User: The target is the glycerol uptake operon antiterminator regulatory protein from Bacillaceae.

Target sequence: MTIESILSVNRIIAASQLKDIEIAEKSLCSAIILMNAKLSELMHLQKVKKPLFIHIDLLKGLKNDKDGIASLKSMIHPTGIVTTKGNLIEAAKKEGLLTIQRIFLIDTNSLKTAIQNIKDNRPDAIEVMPGIAPSIVKTLKQELDIPIILAGLISTKEVMLQAFDAGAEAVSLSNQLLWSETPKVGIKTI

Starting nanobody, numbered sequentially along the chain: QVQLVESGGGSVQPGGSLRLSCVVSGYTVSGLSFGWFRQVPGKGLEWVSGINGRDGRTYYADSVKGRFTISQDNAKNTVYLQMNSLKPEDTAMYYCAATRREPGYTIIKAYWGKGTQVTVSS

This is the structural model for those sequences.
């Protein structure tokens, strides 16, 4: 299973709290990013079929190191992880998990640093948080050959469509009303 | 129905050893992933160690590495936690937990034992 195959199902990823995971599972979203939980709570999940990504920076009851990643794979066996931490990308890849590196872009200096960090860590995709102009997505696409997921403050269909127009392969969003949307699947020709 | 029954808890002095057992009925240990968890009164549940029953891969929290060993015996359908060099900080209720998976699902169901008390005091 690859990030590209997941995004071919739908370009919307459900950014879900644990309490809403049944709604996310039944939605048209291509995958679930679980934004918060305790490890013990994850042990109570049942019949999650959608690709499941755990945001490990926010996961409680687990150390943010290579043994924490291995324990997550052993007990939960998620599709992949989301993290801001480059060392955890490498650990997760060694465990055979898909990797989404989350980045926060505030200014042009942080952009250059983020690009180099991503080139060093080689995640399967990046998730870019809000506060950037659409031109930043174009710059990322020029510098990096990996899927871009836009996240944060995507509250309307119009904002979502603007993210796709800017070149993002998918969006990650928590507005459940948008979880029923099926924007046209595809990757723009380079 | 899958059941997990822990045993082997008790009281020991610092530096002592205990061996916890988790006997599984209703399913084969080789089809499950296991974790030992512990809880001190007034605190949250802490993961201690894990074993994948299918491939035998083991995992440990930093606080127990080098002192605790998790293992399985498929013939007895049992998972063990050997605890050596015990410290007062290891005092807790210890629970065995297991997860079952089917192809195409992240997790189908989890099962918990009732726990066994471990007390380390001088």
């Amino acid at each position: 299973m690859t990030i590209e195959s997941i995004l071919s199902v739908n370009r919307i990823i459900a950014a879900s709290q644990l309490k809403d995971i049944e709604i996310a599972e039944k939605s048209l979203c291509s995958a679930i990013i679980l934004m918060n939980a305790k490890l013990s709570e994850l042990m109570h999940l049942q019949k999650v079929k959608k690709p499941l990504f755990i945001h490990i920076d926010l996961l409680k009851g687990l150390k943010n190191d290579k043994d924490g990643i291995a324990s997550l794979k052993s007990m939960i066996h998620p599709t992949g992880i989301v993290t801001t931490k480059g060392n955890l990308i490498e650990a997760a890849k060694k465990e055979g998990l898909l990797t989404i590196q989350r980045i926060f872009l505030i200014d042009t200096n942080s952009l250059k640093t983020a690009i180099q960090n991503i080139k060093d860590n080689r995640p399967d995709a990046i998730e870019v948080m809000p506060g950037i102009a659409p031109s930043i997505v174009k710059t990322l696409k020029q510098e990096l050959d990996i899927p871009i997921i836009l996240a944060g403050l995507i509250s309307t269909k119009e904002v979502m469509l603007q993210a796709f127009d800017a070149g993002a392969e998918a969006v990650s969003l928590s507005n459940q009303l948008l979880w029923s949307e099926t924007p046209k699947v595809g990757i723009k020709t380079i | 129905q899958v059941q997990l029954v822990e045993s082997g808890g008790g009281s020991v002095q610092p530096g002592g050893s205990l061996r916890l057992s988790c006997v599984v009925s209703g399913y084969t240990v080789s089809g499950l992933s296991f974790g030992w968890f512990r809880q001190v009164p007034g605190k949250g549940l802490e993961w201690v160690s894990g074993i994948n029953g299918r491939d035998g891969r083991t995992y440990y929290a930093d606080s127990v590495k080098g002192r605790f060993t998790i293992s399985q015996d498929n013939a007895k359908n049992t998972v063990y936690l050997q605890m050596n060099s015990l410290k007062p900080e290891d005092t807790a209720m210890y629970y065995c937990a297991a997860t079952r998976r089917e192809p195409g699902y992240t997790i189908i169901k989890a099962y918990w034992g009732k726990g066994t008390q471990v007390t380390v005091s001088s």

All structures and binding outcomes here are computed predictions, not laboratory measurements.

Would p.Tyr105Glu disrupt binding to the target?

Expert: Yes, binding is predicted to weaken. Tyr105, in the binder's CDR3, rests against target Lys47 and Lys49, and the variant has no reliable placement. Glutamate complements their charge, but a ring lying along their hydrocarbon stems may matter more. The starting design remains the template.

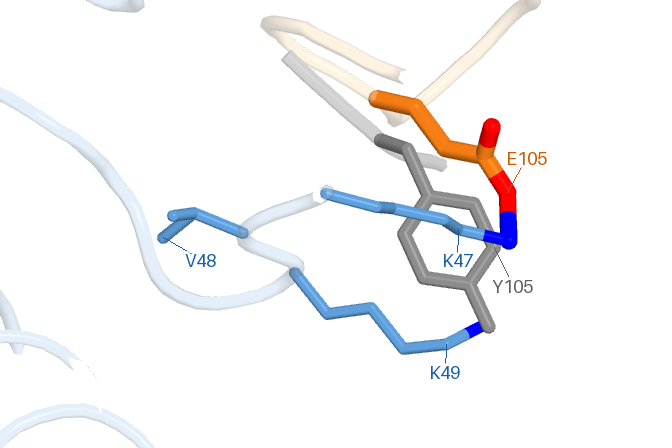
Close-up of p.Tyr105Glu near target Lys47, Val48 and Lys49, with the old side chain gray, the new one orange and target residues blue. Dashes in these pictures mark polar contacts in a single prediction; a bond that most other predictions lack is treated as absent in the text.

User: Suppose p.Ala97Gly were introduced. What would happen to binding?

Expert: It would probably weaken, so the template stays. Ala97, at the base of CDR3, only grazes target Met43 and Met75. Glycine leaves the binding mode uncertain, perhaps by removing that small hydrophobic surface and loosening the backbone.

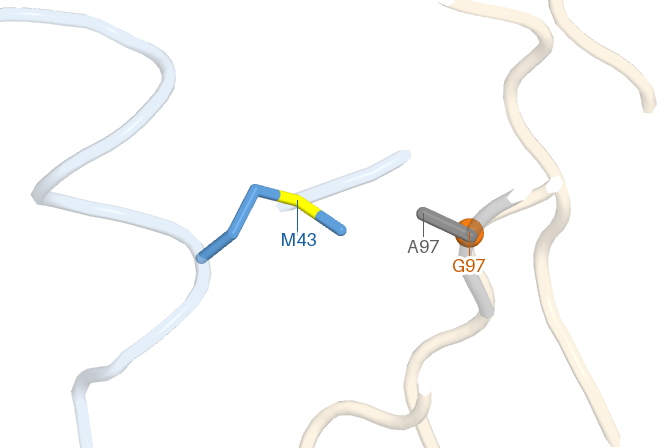
p.Ala97Gly beside target Met43.

User: Is the p.Tyr59Phe variant a weaker or stronger partner?

Expert: Stronger, by prediction, and it becomes the template. The CDR2 ring keeps target Ala70 and Ser74 and adds Ser71, suggesting the hydroxyl is dispensable. Elsewhere, binder Ser33 gains a hydrogen bond to target Ser74, and binder Asp62 moves away from the like charges of target Asp65 and Asp67.

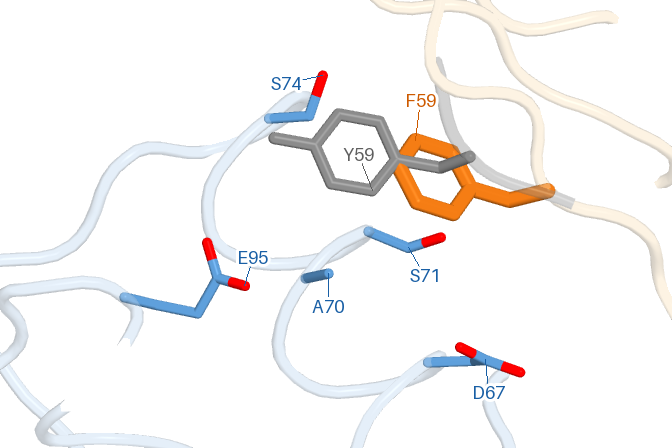
p.Tyr59Phe with target Asp67, Ala70, Ser71 and Ser74.

User: If we swap in p.Ile107Tyr, does the binder hold on any differently?

Expert: Yes, its predicted hold is far weaker, and the replacement is dropped. Ile107 in CDR3 nestles against target Leu45, Val48 and Leu52, with a backbone hydrogen bond to Val48. The tyrosine variant cannot be placed reliably; its ring is probably too bulky here.

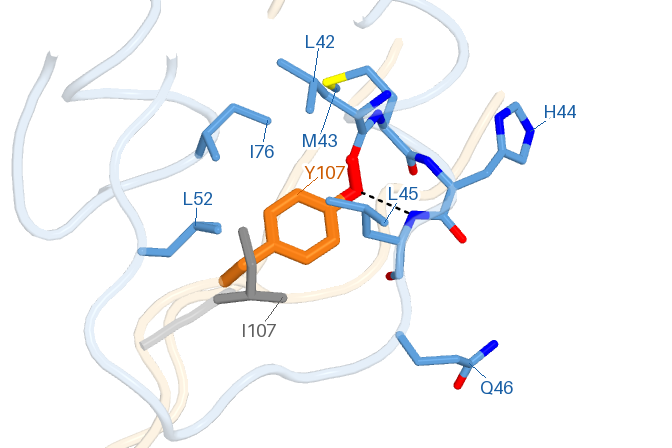
p.Ile107Tyr near target Leu45, Gln46 and Leu52.

User: Is it correct to say that p.Ser33Phe outperforms the template?

Expert: No, it is predicted to underperform and is set aside. Ser33 in CDR1 hydrogen-bonds to both the backbone and side chain of target Ser74. Phenylalanine's ring can make neither bond and may crowd the site, and no clear binding mode emerges.

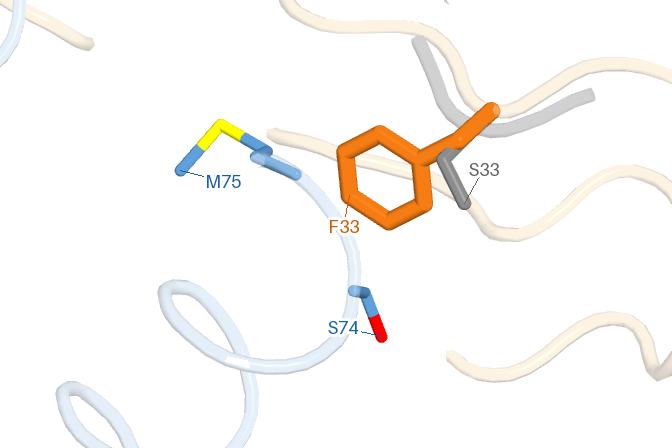
p.Ser33Phe beside target Ser74 and Met75.

User: Is p.Ser33Asp tolerated without loss of affinity?

Expert: No, predicted affinity falls and the arrangement is again uncertain. Aspartate is polar, but cannot donate a hydrogen bond to target Ser74 as serine can. A small hydroxyl side chain seems the better fit, and the template keeps it.

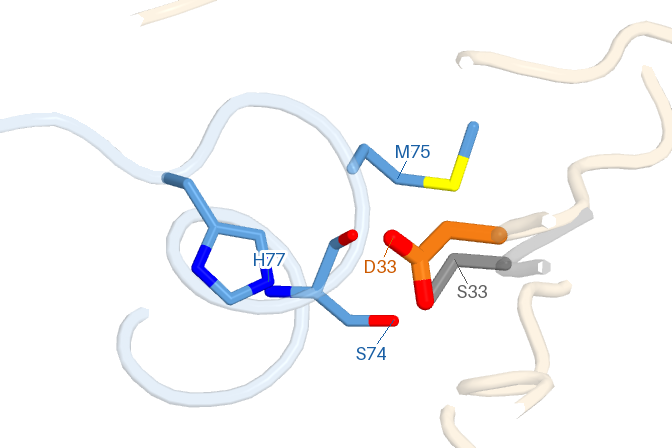
p.Ser33Asp near target Ser74, Met75 and His77.

User: Would p.Arg101Gln + p.Ile108Asp disrupt binding?

Expert: Yes, severely, according to the prediction, so neither is kept. Both CDR3 residues lean on target His77, and Arg101 also hydrogen-bonds to it. The variant finds no dependable fit. Shortening the arginine or putting charge in a hydrophobic spot could each hurt, but this pair cannot separate them.

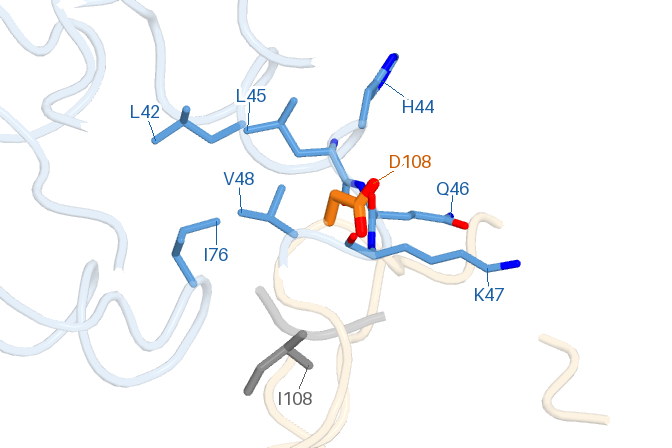
p.Ile108Asp laid onto the earlier design's pose, near target Leu45, Gln46, Lys47 and Ile76.

User: Suppose p.Phe59Val were introduced. What would happen?

Expert: Binding would probably weaken greatly, so Phe59 stays. Its ring covers target Ala70, Ser71 and Ser74, whereas the valine variant has no settled position. Valine is hydrophobic too, but likely too short to span this helical surface.

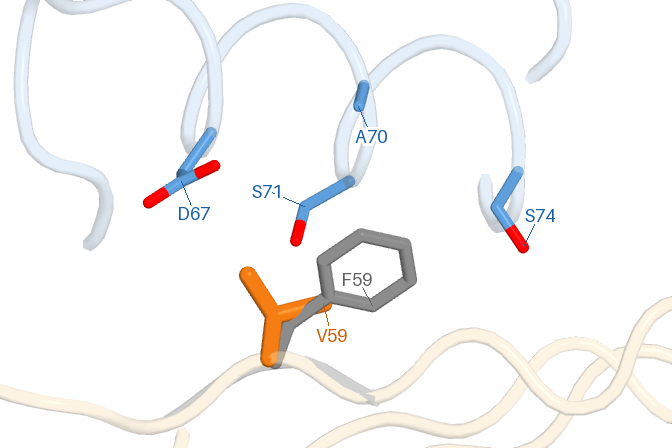
p.Phe59Val laid onto the earlier design's pose, with target Ala70, Ser71 and Ser74.

User: Is the p.Arg101Ala variant a weaker or stronger partner?

Expert: Much weaker, the prediction suggests, and it is discarded. Alanine lacks the reach and polar group for arginine's packing and hydrogen bond with target His77, and the complex becomes uncertain. Losing Arg101 alone is therefore costly, and might account for the earlier pair's result.

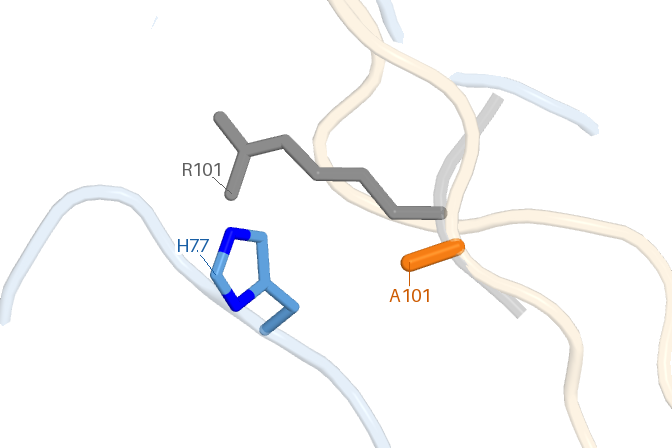
p.Arg101Ala beside target His77.

User: If we swap in p.Thr99Lys, does the binder's hold change?

Expert: Yes, it is expected to slip badly, so the template stands. Thr99 in CDR3 touches target Met43 and Met75 and hydrogen-bonds to the Met75 backbone. No convincing fit appears with lysine, whose long, charged side chain probably suits these methionines poorly.

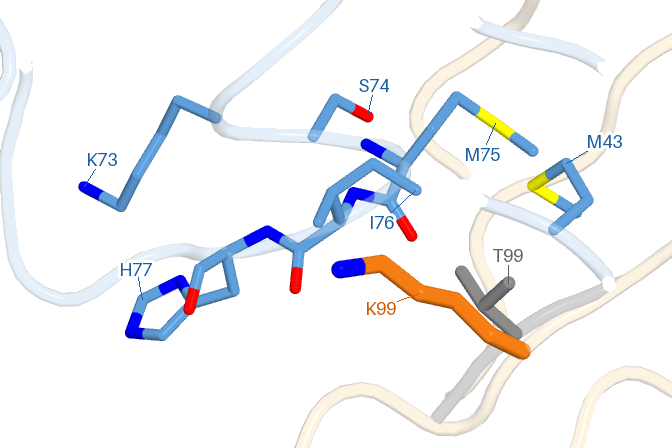
p.Thr99Lys laid onto the earlier design's pose, near target Met43, Ser74 and Met75.

User: Does p.Gly35Arg outperform the template?

Expert: No, its predicted binding is far worse, and it is dropped. Gly35 in CDR1 just brushes target Met75. The arginine variant cannot be positioned with confidence, plausibly because there is no room for a large, charged group where the proteins meet.

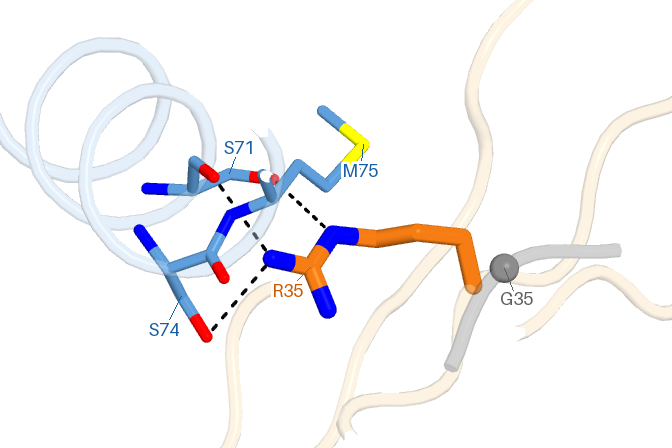
p.Gly35Arg near target Ser71, Ser74 and Met75.

User: Is p.Phe59Tyr + p.Thr106Val tolerated without loss of affinity?

Expert: No, computed affinity drops, and neither carries forward. Tyr59 touches the same target residues as phenylalanine. In CDR3, Val106 keeps the backbone bond to target Val48 and contact with Leu52, and adds Pro78, but loses threonine's hydrogen bonds to the Lys49 and Lys50 backbone. That may hurt, though restoring Tyr59 also undoes an earlier gain.

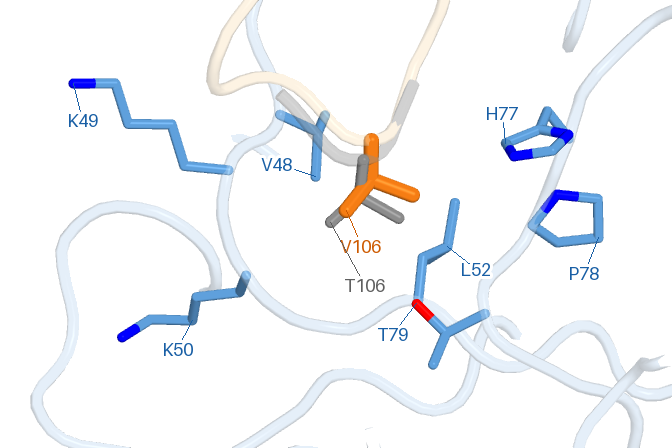
p.Thr106Val with target Val48, Lys49, Lys50, Leu52 and Pro78.

User: Would p.Phe59Tyr + p.Ile107Tyr disrupt binding?

Expert: Yes, a large loss is predicted, and the template is unchanged. With no trustworthy arrangement, neither the contacts of binder position 59 around target Ser71 nor those of 107 around target Val48 can be confirmed. Tyr107 does comparable damage alone, so its bulk is the likelier cause.

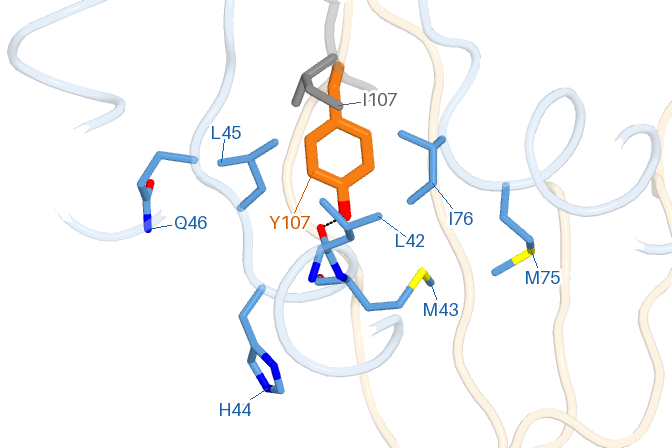
p.Ile107Tyr near target Met43, Leu45, Gln46 and Ile76.

User: Suppose p.Phe34Ile + p.Thr99Lys were introduced. What would happen?

Expert: Binding would probably weaken, so both are left out. Position 34 in CDR1 only skims target Met75 with either residue. Lys99 keeps target Met43 but loses the packing and hydrogen bond with Met75, and binder Ser33 loses a bond to target Ser74. The contacts do not explain why this is milder than Lys99 alone.

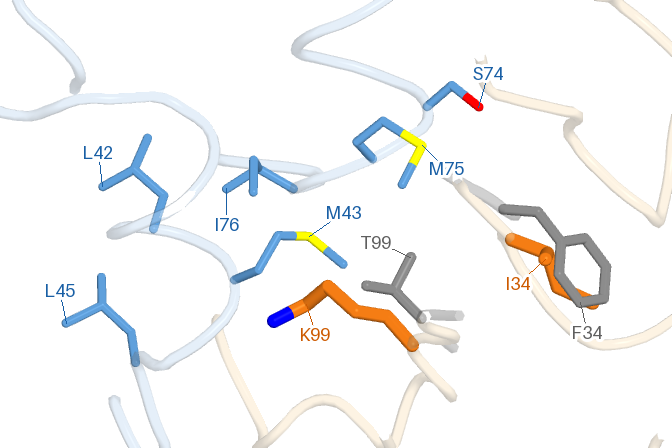
p.Phe34Ile + p.Thr99Lys near target Met43, Ser74 and Met75.

User: Is the p.Asn52Asp variant a weaker or stronger partner?

Expert: Stronger, as modelled, making it the new template. This CDR2 position keeps its hydrogen bond to target Ser74 and now packs against that residue too. The carboxylate may be a better acceptor for the serine hydroxyl, with almost no change in size.

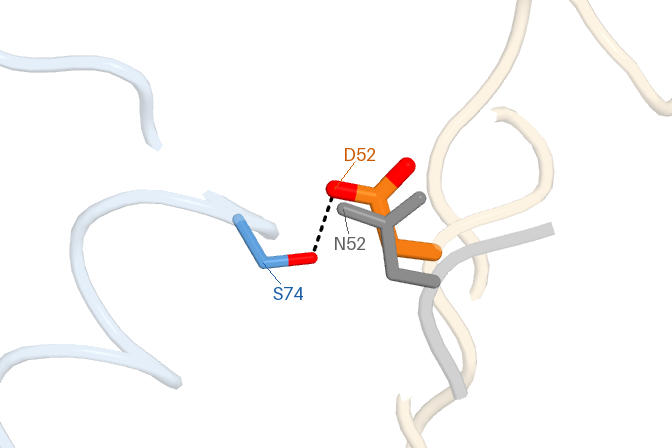
p.Asn52Asp beside target Ser74.

User: If we swap in p.Ala97Ile + p.Ile108Phe, does the binder hold on differently?

Expert: Yes, it is predicted to hold on far better, and both join the template. Where alanine only grazes target Met43, Ile97 presses against Met43 and Met75. Position 108 remains in light contact, shifting from target Gln46 and Lys47 toward Leu45 and Met75. In the framework, binder Trp47 gains a backbone hydrogen bond to target Gly61. Fuller hydrophobic packing is a plausible reason, though neither replacement can be credited separately.

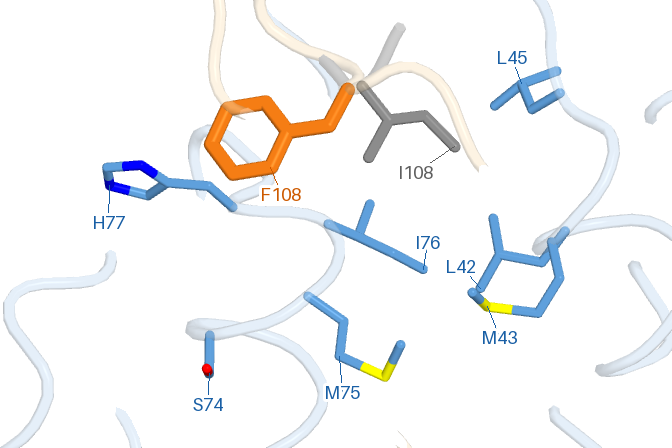
p.Ile108Phe near target Leu45, Met75, Ile76 and His77.

User: Does p.Phe59Asn outperform the template?

Expert: No, it is predicted to fall far short, and is not kept. Phe59 now spans target Asp67, Ala70, Ser71 and Ser74, while asparagine leaves the docking unresolved. With valine also faring badly, the position seems to need a broad aromatic face.

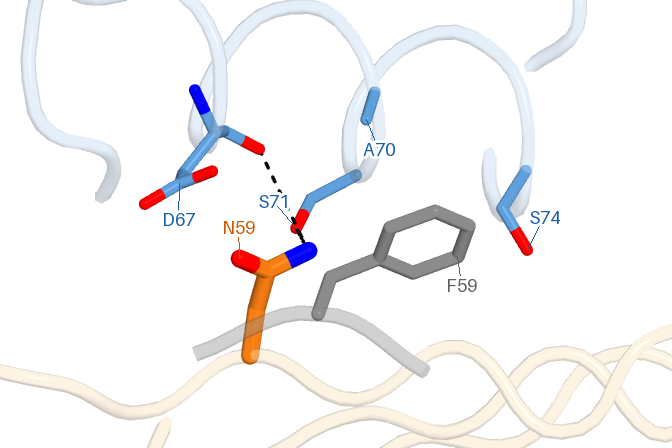
p.Phe59Asn with target Asp67, Ala70, Ser71 and Ser74.

User: Is p.Ile107Ser tolerated without loss of affinity?

Expert: Yes, and predicted affinity even improves, so it enters the template. Serine gives up isoleucine's packing on target Leu45, Gln46, Val48 and Leu52, only brushing Gln46 and Lys47. Meanwhile, binder Phe108 settles against target Leu45, and binder Arg101 against target His77. A smaller residue may let the loop seat better beside Phe108, consistent with tyrosine being too large.

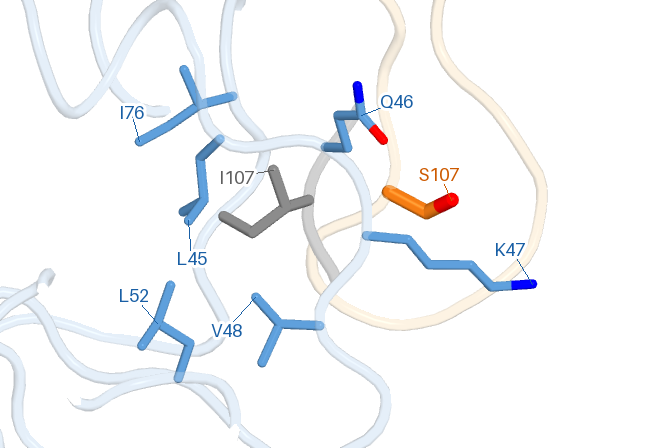
p.Ile107Ser near target Leu45, Gln46, Lys47 and Val48.

User: Which design is best overall, and what does this target want?

Expert: The best carries p.Asn52Asp + p.Tyr59Phe + p.Ala97Ile + p.Ile107Ser + p.Ile108Phe. Its predicted binding is far better than the starting design's, with a confidently modelled interface.

Final sequence: QVQLVESGGGSVQPGGSLRLSCVVSGYTVSGLSFGWFRQVPGKGLEWVSGIDGRDGRTFYADSVKGRFTISQDNAKNTVYLQMNSLKPEDTAMYYCIATRREPGYTSFKAYWGKGTQVTVSS

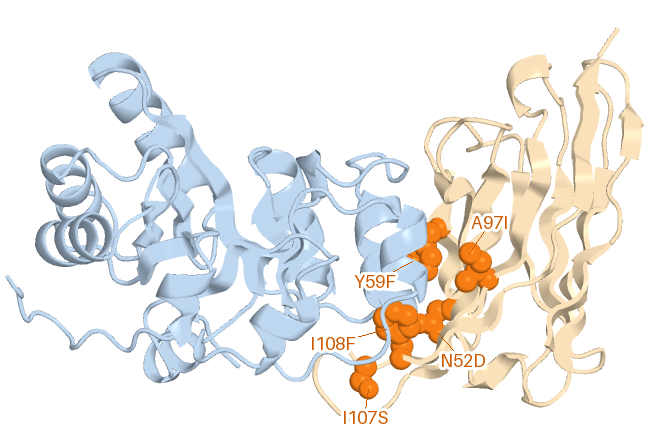
The whole final complex, with the target pale blue, the binder pale orange and side chains that differ from the start as orange spheres.

Along the target helix from Asp67 to Met75, the predictions favor an aromatic ring at binder position 59, preferably phenylalanine, and small hydrogen-bonding partners for target Ser74: binder Ser33 and Asp52. Binder Trp47 also lies on this helix and Arg57 pairs with target Glu95, though neither is varied.

Around target Met75, Leu45 and Ile76, they favor the hydrophobic binder pair Ile97 and Phe108, with compact Thr99 bonding to the Met75 backbone and a small serine at 107 in that setting. Further along CDR3, they favor Arg101 for target His77, Tyr105 against target Lys49, and Thr106 with its backbone bond to target Val48.

They disfavor long, charged side chains at binder positions 35 and 99, phenylalanine or aspartate at 33, tyrosine at 107, glutamate at 105, and trimming the side chains at 59, 97 or 101.